# Designing a minibinder against a bacterial acetyltransferase

The target is a bacterial hexapeptide repeat-containing protein acetyltransferase.

Target sequence: MGSFSYLGNAHIAHTSIGRFCSIAPYLFCGAGIHPTNFVSTSPVFYSILNQCGVSFSNKNHFEEHKETVIGHDVWIGNRVFIKDGIKIGHGAVLGAGTVVTKDVPDYAIVAGVPAKLIRFRFPEEAIEKLLKIQWWHWTEEKLRAAQPFFAQSDIDVFIKWAFDSAEIGKEVSL

Starting binder: SRLEKELERMSLSIARQNFPGKKVSADFSYEEDSKGWITLDVDIKAEGGESLFQHLIFKFLDN

In silico complex, binder last:
């Protein structure tokens, strides 16, 4: 089962990555976090990872990495930063140079420092139907057959085709 | 294995994206832990003597 995702050079740690992602170079995610409510933000006091070559602690007192989740069909522009523990929704677009500090909704286009919503790719009703369709889980055979409906800009044409193909399959089972 | 084939394809894709229009090779190694976390190392060489190393720690999203 292929992911169909691609990337250039990047720093990626502790991140789940969906299928069909287009990731431009210099993505930075999984950098880790420091507690800002401890007396110090220095890991010498709370971590055994020896970031500065020494530790005063014999155990970890803080969860330094939180899983980051990049959904399916995500487009990430050049030089994007994603904070630990962030969820990037399916079909989202992260503009080049964006610093993402909060979760990004499904099919949202965000940009800037910090990231702000520019718009959604499709009307809310179409997004709801796409999230039910979940075409990123289709077989490769179905994806290849569907290619003409992907390579065009009328989302309602794709959605109608997707539902029609699923209903034909269901009716055969009776 | 299906995972090894996917990581091989991904490794070559990383190489091509970093050195467009050039002949590239991508040697890779990986480990997968019991929770599905993959540590992937890719050693990329391009025509003309350029090289790049990538160290990635990730998981394929199943949902």
């Amino acid at each position: 089962m292929g992911s169909f995702s691609y990337l250039g050079n990047a720093h990626i740690a502790h991140t789940s990555i969906g299928r069909f992602c287009s990731i431009a170079p210099y993505l930075f995610c999984g950098a880790g976090i420091h507690p800002t409510n401890f007396v110090s933000t220095s890991p010498v006091f709370y971590s055994i990872l020896n970031q500065c070559g020494v530790s005063f602690s014999n155990k970890n007192h803080f969860e330094e990495h939180k899983e980051t989740v990049i959904g399916h069909d995500v487009w990430i522009g050049n030089r994007v930063f994603i904070k630990d523990g962030i969820k990037i929704g399916h079909g989202a677009v992260l503009g080049a140079g964006t610093v993402v500090t909060k979760d990004v909704p499904d099919y949202a286009i965000v940009a800037g420092v910090p990231a702000k919503l520019i718009r959604f790719r499709f009307p809310e009703e179409a997004i709801e139907k796409l999230l039910k369709i979940q075409w990123w889980h289709w077989t490769e055979e179905k994806l290849r057959a569907a290619q003409p409906f992907f390579a065009q800009s009328d989302i309602d044409v794709f959605i109608k085709w997707a539902f029609d193909s699923a209903e034909i399959g269901k009716e055969v089972s009776l | 294995s299906r995972l090894e084939k996917e990581l091989e394809r991904m490794s070559l894709s990383i190489a091509r994206q970093n050195f467009p229009g050039k002949k590239v090779s991508a040697d890779f190694s990986y480990e997968e832990d019991s929770k599905g976390w993959i540590t992937l190392d890719v050693d990329i060489k391009a025509e003309g003597g350029e090289s790049l190393f990538q160290h990635l720690i990730f998981k394929f999203l199943d949902n």

Nothing here is measured in a laboratory: all structures and effects on binding are computed predictions.

## Candidate 1: Q17->N and I57->T

In the binder's helix, Q17 rests against target Y6 and L7. In its third strand, I57 pairs backbones with target I12 and H14 and touches A13. What happens when both shrink?

Result: The candidate is superior by the score and becomes the reference, the design that subsequent substitutions build on. N17 hydrogen-bonds to the target's L7 backbone, while T57 keeps the pairing and adds a bond to the H14 backbone. These bonds may outweigh lost packing, including that of binder M10 and N18.

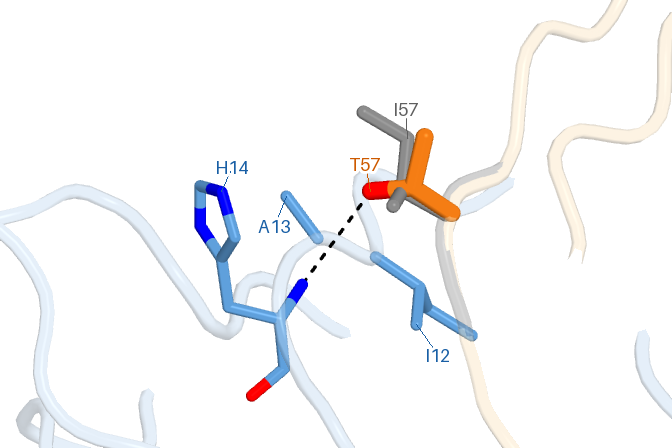
I57->T beside target I12, A13 and H14, with the old side chain gray, the new one orange and the target blue. Here and below, any dashes link polar atoms that lie close in one sampled model; some don't hold up in repeat predictions, and the text doesn't count them.

## Candidate 2: M10->D and D62->Y

Helix residue M10 grazes target S3 and L7, and loop residue D62 grazes target H137. Can such light contacts be changed freely?

Result: The predicted effect is strongly negative, and the reference stays. No reliable binding arrangement emerges. A charge near the target's hydrophobic L7 may be costly, as may the bulky tyrosine.

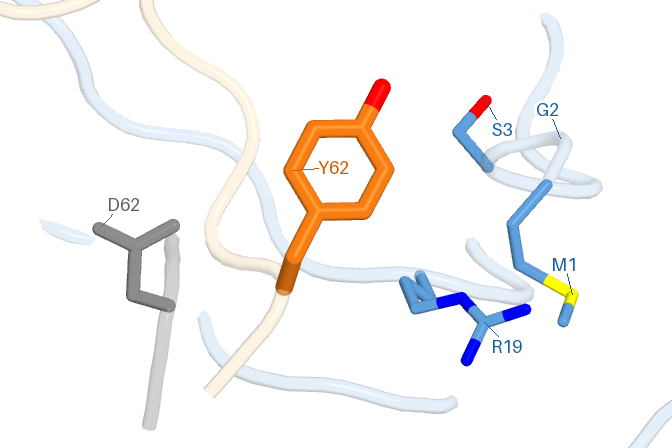
D62->Y with target M1, G2, S3 and R19.

## Candidate 3: L61->F and N63->Q

In the binder's tail, L61 nestles among target S16, G18, V69, G71 and H72 and pairs backbones with I17. Binder N63 skims target H72, H90 and H137. Do larger residues help?

Result: This pair is far inferior by the score and is dropped. F61 adds contact with target I17 and H90, and Q63's backbone bonds to target H72. The contacts do not explain the loss, though the ring may crowd its site.

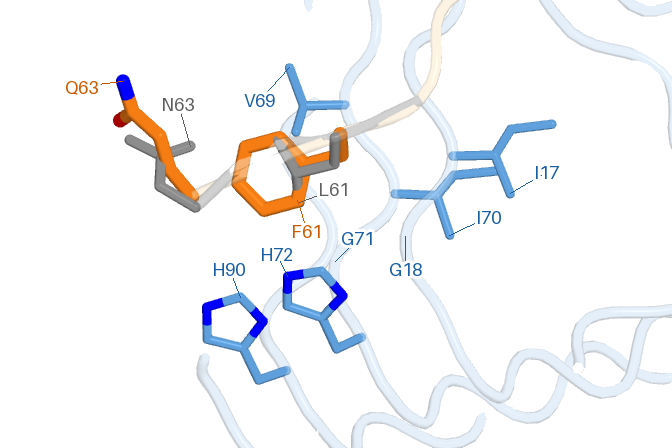
L61->F and N63->Q near target I17, V69, H72 and H90.

## Candidate 4: L56->M and F60->S

On the third strand, L56 touches target I12 and F60 touches target S3. Will flexible methionine and small, polar serine serve?

Result: A large negative effect is predicted, so neither is kept. The binder cannot be placed with confidence, perhaps because it loses the ring's packing surface or leucine's branched shape.

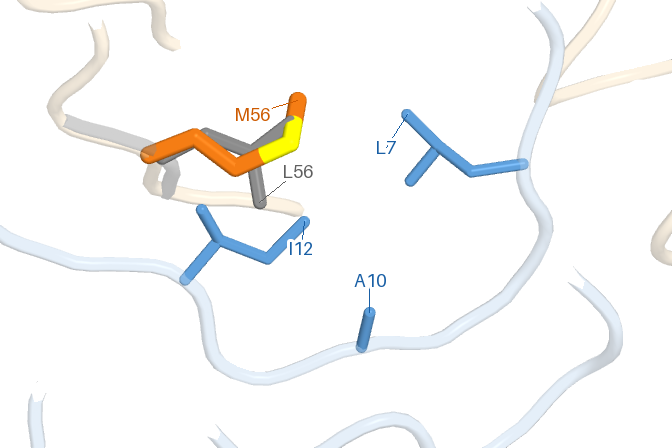
L56->M beside target L7, A10 and I12.

## Candidate 5: I14->M and D62->E

Helix residue I14 meets target L7, while D62 in the tail brushes target H137. What does extra length do?

Result: The predicted effect is positive, and both substitutions enter the reference. M14 reaches target G8 as well as L7, and binder N18 regains contact with G8. E62 remains peripheral, so methionine's reach is a plausible but unisolated cause.

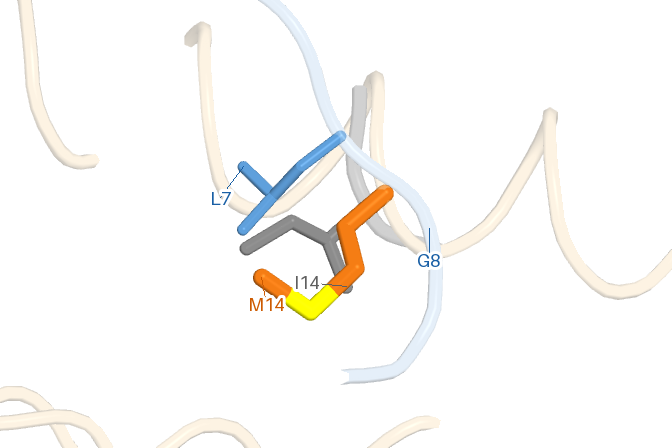
I14->M beside target L7 and G8.

## Candidate 6: E6->Q and L61->Y

Helix residue E6 lies against target G2 and hydrogen-bonds to S3. Binder L61 occupies the site around target V69. How do a neutral amide and a phenol ring fare?

Result: They are far inferior by the score, and the reference holds. Q6 loses the hydrogen bonds. Y61 packs against target I17 and H90, while binder F58 loses touch with I17. Either the missing bonds or crowding could be responsible.

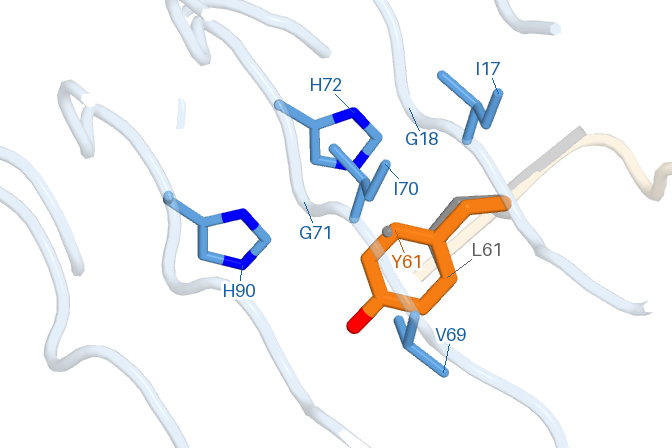
L61->Y among target I17, V69, H72 and H90.

## Candidate 7: R9->M and K59->Y

From the helix, R9 hydrogen-bonds to target S3 and the S5 backbone. Strand residue K59 pairs backbones with target T15 and I17 and touches S16. Are these charged side chains replaceable?

Result: The pair is discarded, with a strongly negative predicted effect. The binder's placement becomes uncertain. Methionine cannot reproduce arginine's hydrogen bonds, which may contribute.

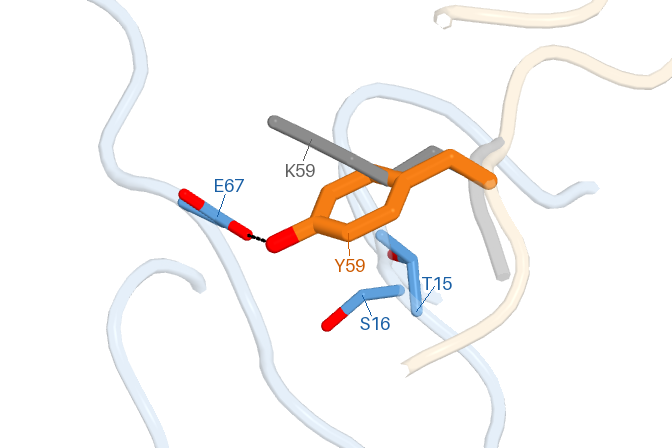
K59->Y near target T15, S16 and E67.

## Candidate 8: T57->M and F60->L

T57 sits over target A13 in the paired strand, and F60 meets target S3. Do aliphatic side chains suit these spots?

Result: By the score, the candidate is inferior and is set aside. M57 keeps the pairing and adds packing against target H14, but L60 leaves target S3 and only grazes I17. Losing the ring may outweigh the gain.

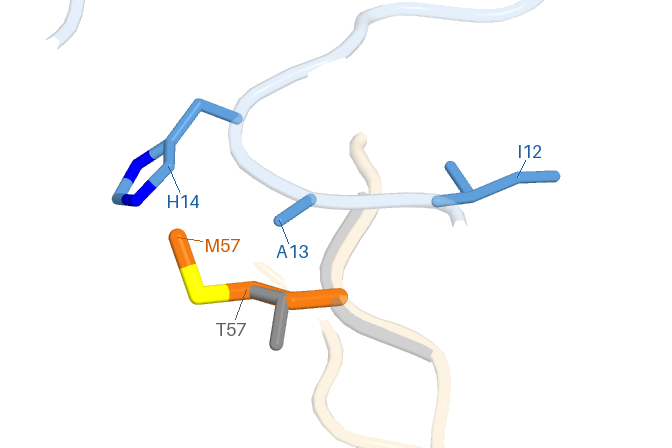
T57->M beside target I12, A13 and H14.

## Candidate 9: R2->M and M10->F

On the helix, R2 has faint contact with target M1, as M10 does with target S3, S5 and L7. Does more hydrophobic surface pay?

Result: The score is essentially level, so the reference stays. M2 remains marginal, while F10 settles against target S5 and L7, and binder L56 also reaches L7. Extra packing here evidently need not bring a net benefit.

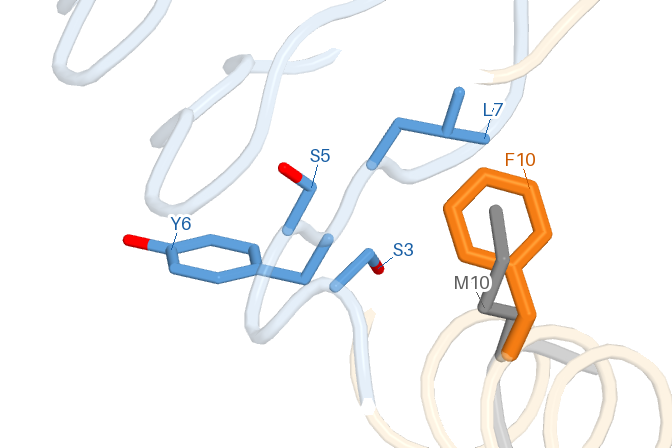
M10->F near target S3, S5, Y6 and L7.

## Candidate 10: R9->K and Q54->K

R9 bonds to target S3 and S5. Strand residue Q54 touches target N9 and bonds to the A10 backbone. Can lysine do both jobs?

Result: The candidate is far inferior by the score and goes no further. K54 retains its contacts and adds a bond to target N9, but K9 finds no stable partner. Charge alone probably cannot replace arginine's reach and forked hydrogen-bonding group.

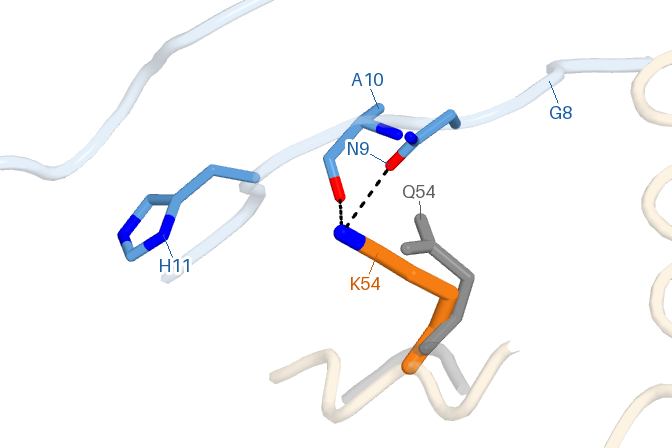
Q54->K beside target G8, N9, A10 and H11.

## Candidate 11: S13->M and M14->I

In the helix, S13 skims target Y6, and M14 covers target L7 and G8. What if methionine moves back one position?

Result: The predicted effect is negative, leaving the reference in place. M13 hardly reaches target L7, and both I14 and binder N18 lose target G8. This supports the inference that methionine is useful specifically at position 14.

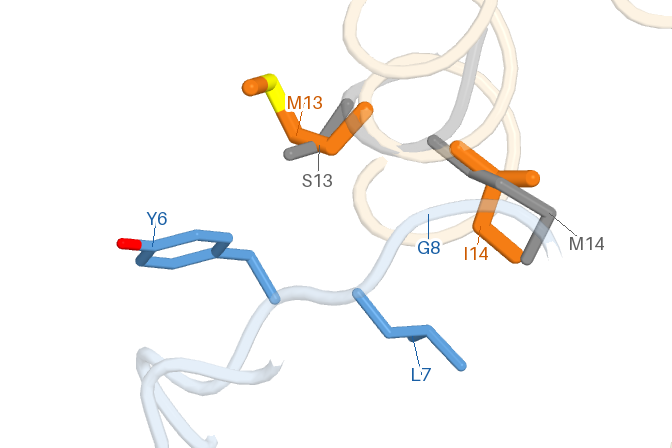
S13->M and M14->I near target Y6, L7 and G8.

## Candidate 12: D41->R and N63->D

D41, on the second strand, has no lasting target contact, while N63's backbone bonds to target H72. Does changing their charges matter?

Result: The predicted effect is neutral, and neither is adopted. R41 stays out of the interface. D63 hydrogen-bonds to target H72 and H137, bonds that may merely replace those with water.

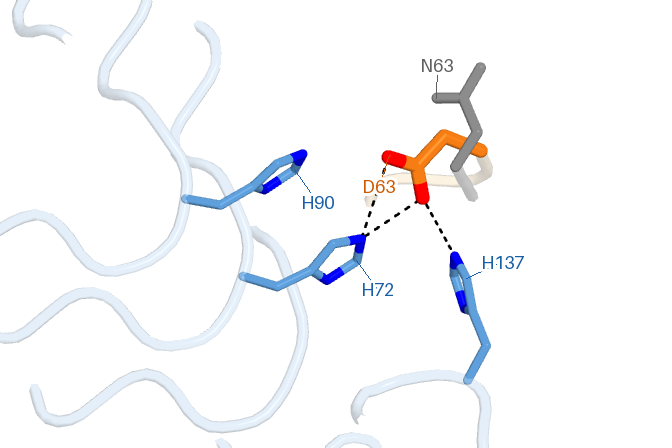
N63->D near target H72, H90 and H137.

## Candidate 13: N18->S and F19->Y

Helix residue N18 touches target G8 and N9 and bonds to the N9 backbone. In the adjoining loop, F19 makes no persistent target contact. What do hydroxyl groups bring?

Result: Superior by the score, this candidate becomes the reference. S18 bonds to both the backbone and side chain of target N9, and binder L52 gains contact with N9. Serine may allow a closer fit, although Y19, still off the interface, could act indirectly.

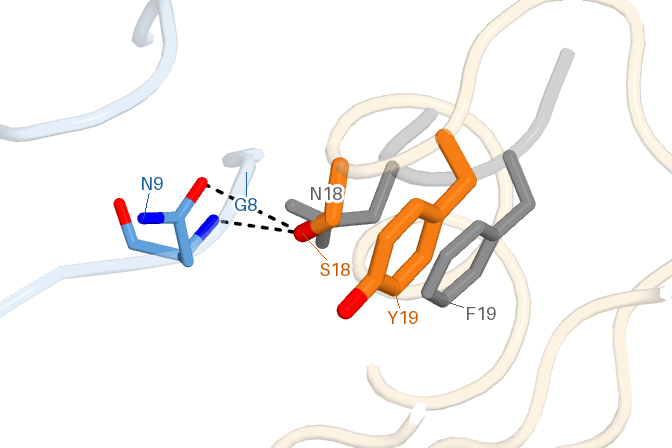
N18->S and F19->Y with target G8 and N9.

## Candidate 14: L56->R and F58->L

Strand residues L56 and F58 lean on target I12 and I17, respectively. Will this surface accept a charge and a smaller side chain?

Result: The predicted effect is heavily negative, and both are rejected. No dependable complex is modelled. Both substitutions plausibly spoil the fit against these hydrophobic isoleucines.

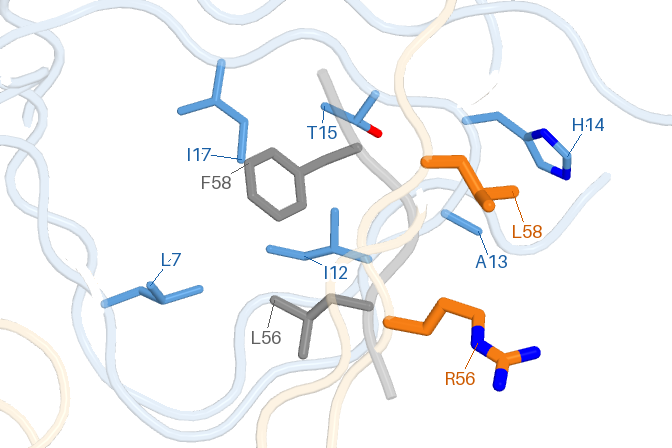
L56->R and F58->L laid onto the earlier design's pose, near target L7, I12 and I17.

## Candidate 15: F58->L and L61->V

F58 contacts target I17, and L61 reaches from target S16 to H72. Can smaller hydrophobic residues stand in?

Result: They prove far inferior by the score, so the reference stands. L58 shifts to target I12, and V61 loses target G18, V69, G71 and H72. Binder E6 and F60 also lose contacts with target S3, suggesting that underfilling unsettles the wider interface.

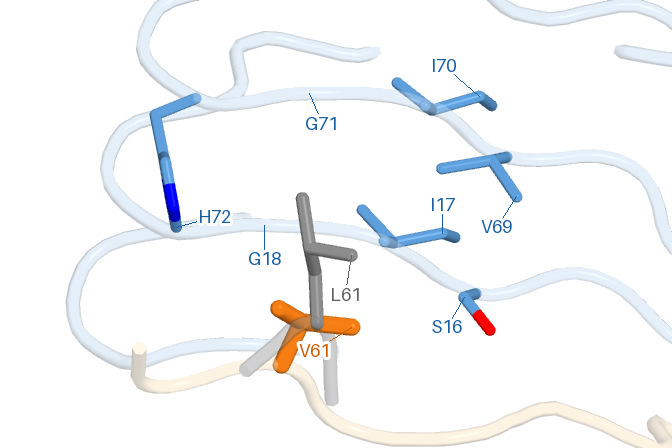
L61->V with target S16, I17, V69 and H72.

## Candidate 16: F60->V and N63->D

F60 lies against target S3, and N63 now bonds to target H137. What follows from valine and aspartate together?

Result: The pair has a large negative predicted effect and is not retained. D63 again bonds to target H72 and H137. V60 meets target M1 instead of S3, and binder E6 loses its bonds to S3. Since D63 appeared in a neutral pair earlier, valine is the likelier cause.

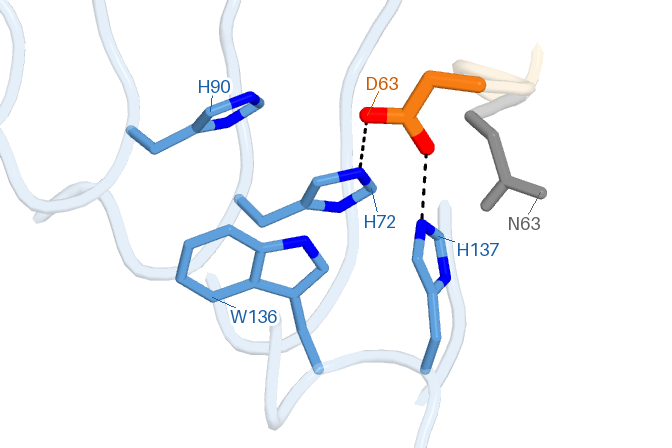
N63->D near target H72, H90, W136 and H137.

## What this target wants

The best design is candidate 13: SRLEKELERMSLSMARNSYPGKKVSADFSYEEDSKGWITLDVDIKAEGGESLFQHLTFKFLEN

It carries I14->M, Q17->N, N18->S, F19->Y, I57->T and D62->E. It is far superior to the start by the score, and its interface is confidently predicted.

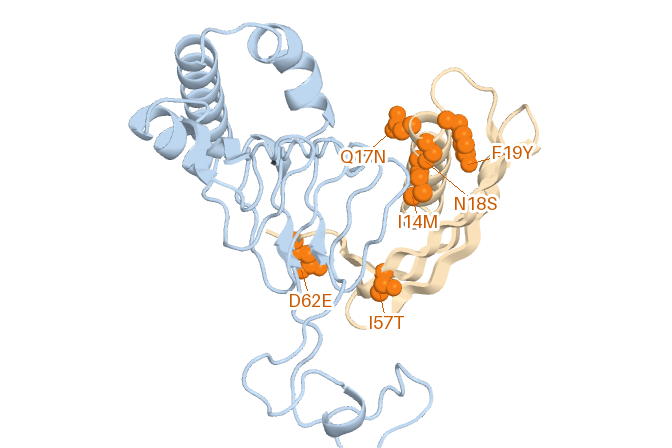
The final complex, with the target pale blue, the binder pale orange and the substituted side chains as orange spheres.

The predictions favor a binder whose positions 57, 59 and 61 pair backbones with the target between I12 and I17. Alongside, they favor well-fitted hydrophobic residues: L56 on target I12, F58 on target I17, aromatic F60 on target S3, and medium-sized L61 beside target V69.

In the helix, they favor E6 and R9 hydrogen-bonding around target S3, flexible M14 spanning target L7 and G8, and small, polar S18 at target N9. Binder W37, L52 and Q54 add further contacts.

Because substitutions come in pairs, each preference is an inference. Still, the predictions argue against removing the rings at binder positions 58 and 60, resizing L61, replacing E6 or R9, and placing charge at 10 or 56. Added contacts alone do not ensure stronger predicted binding.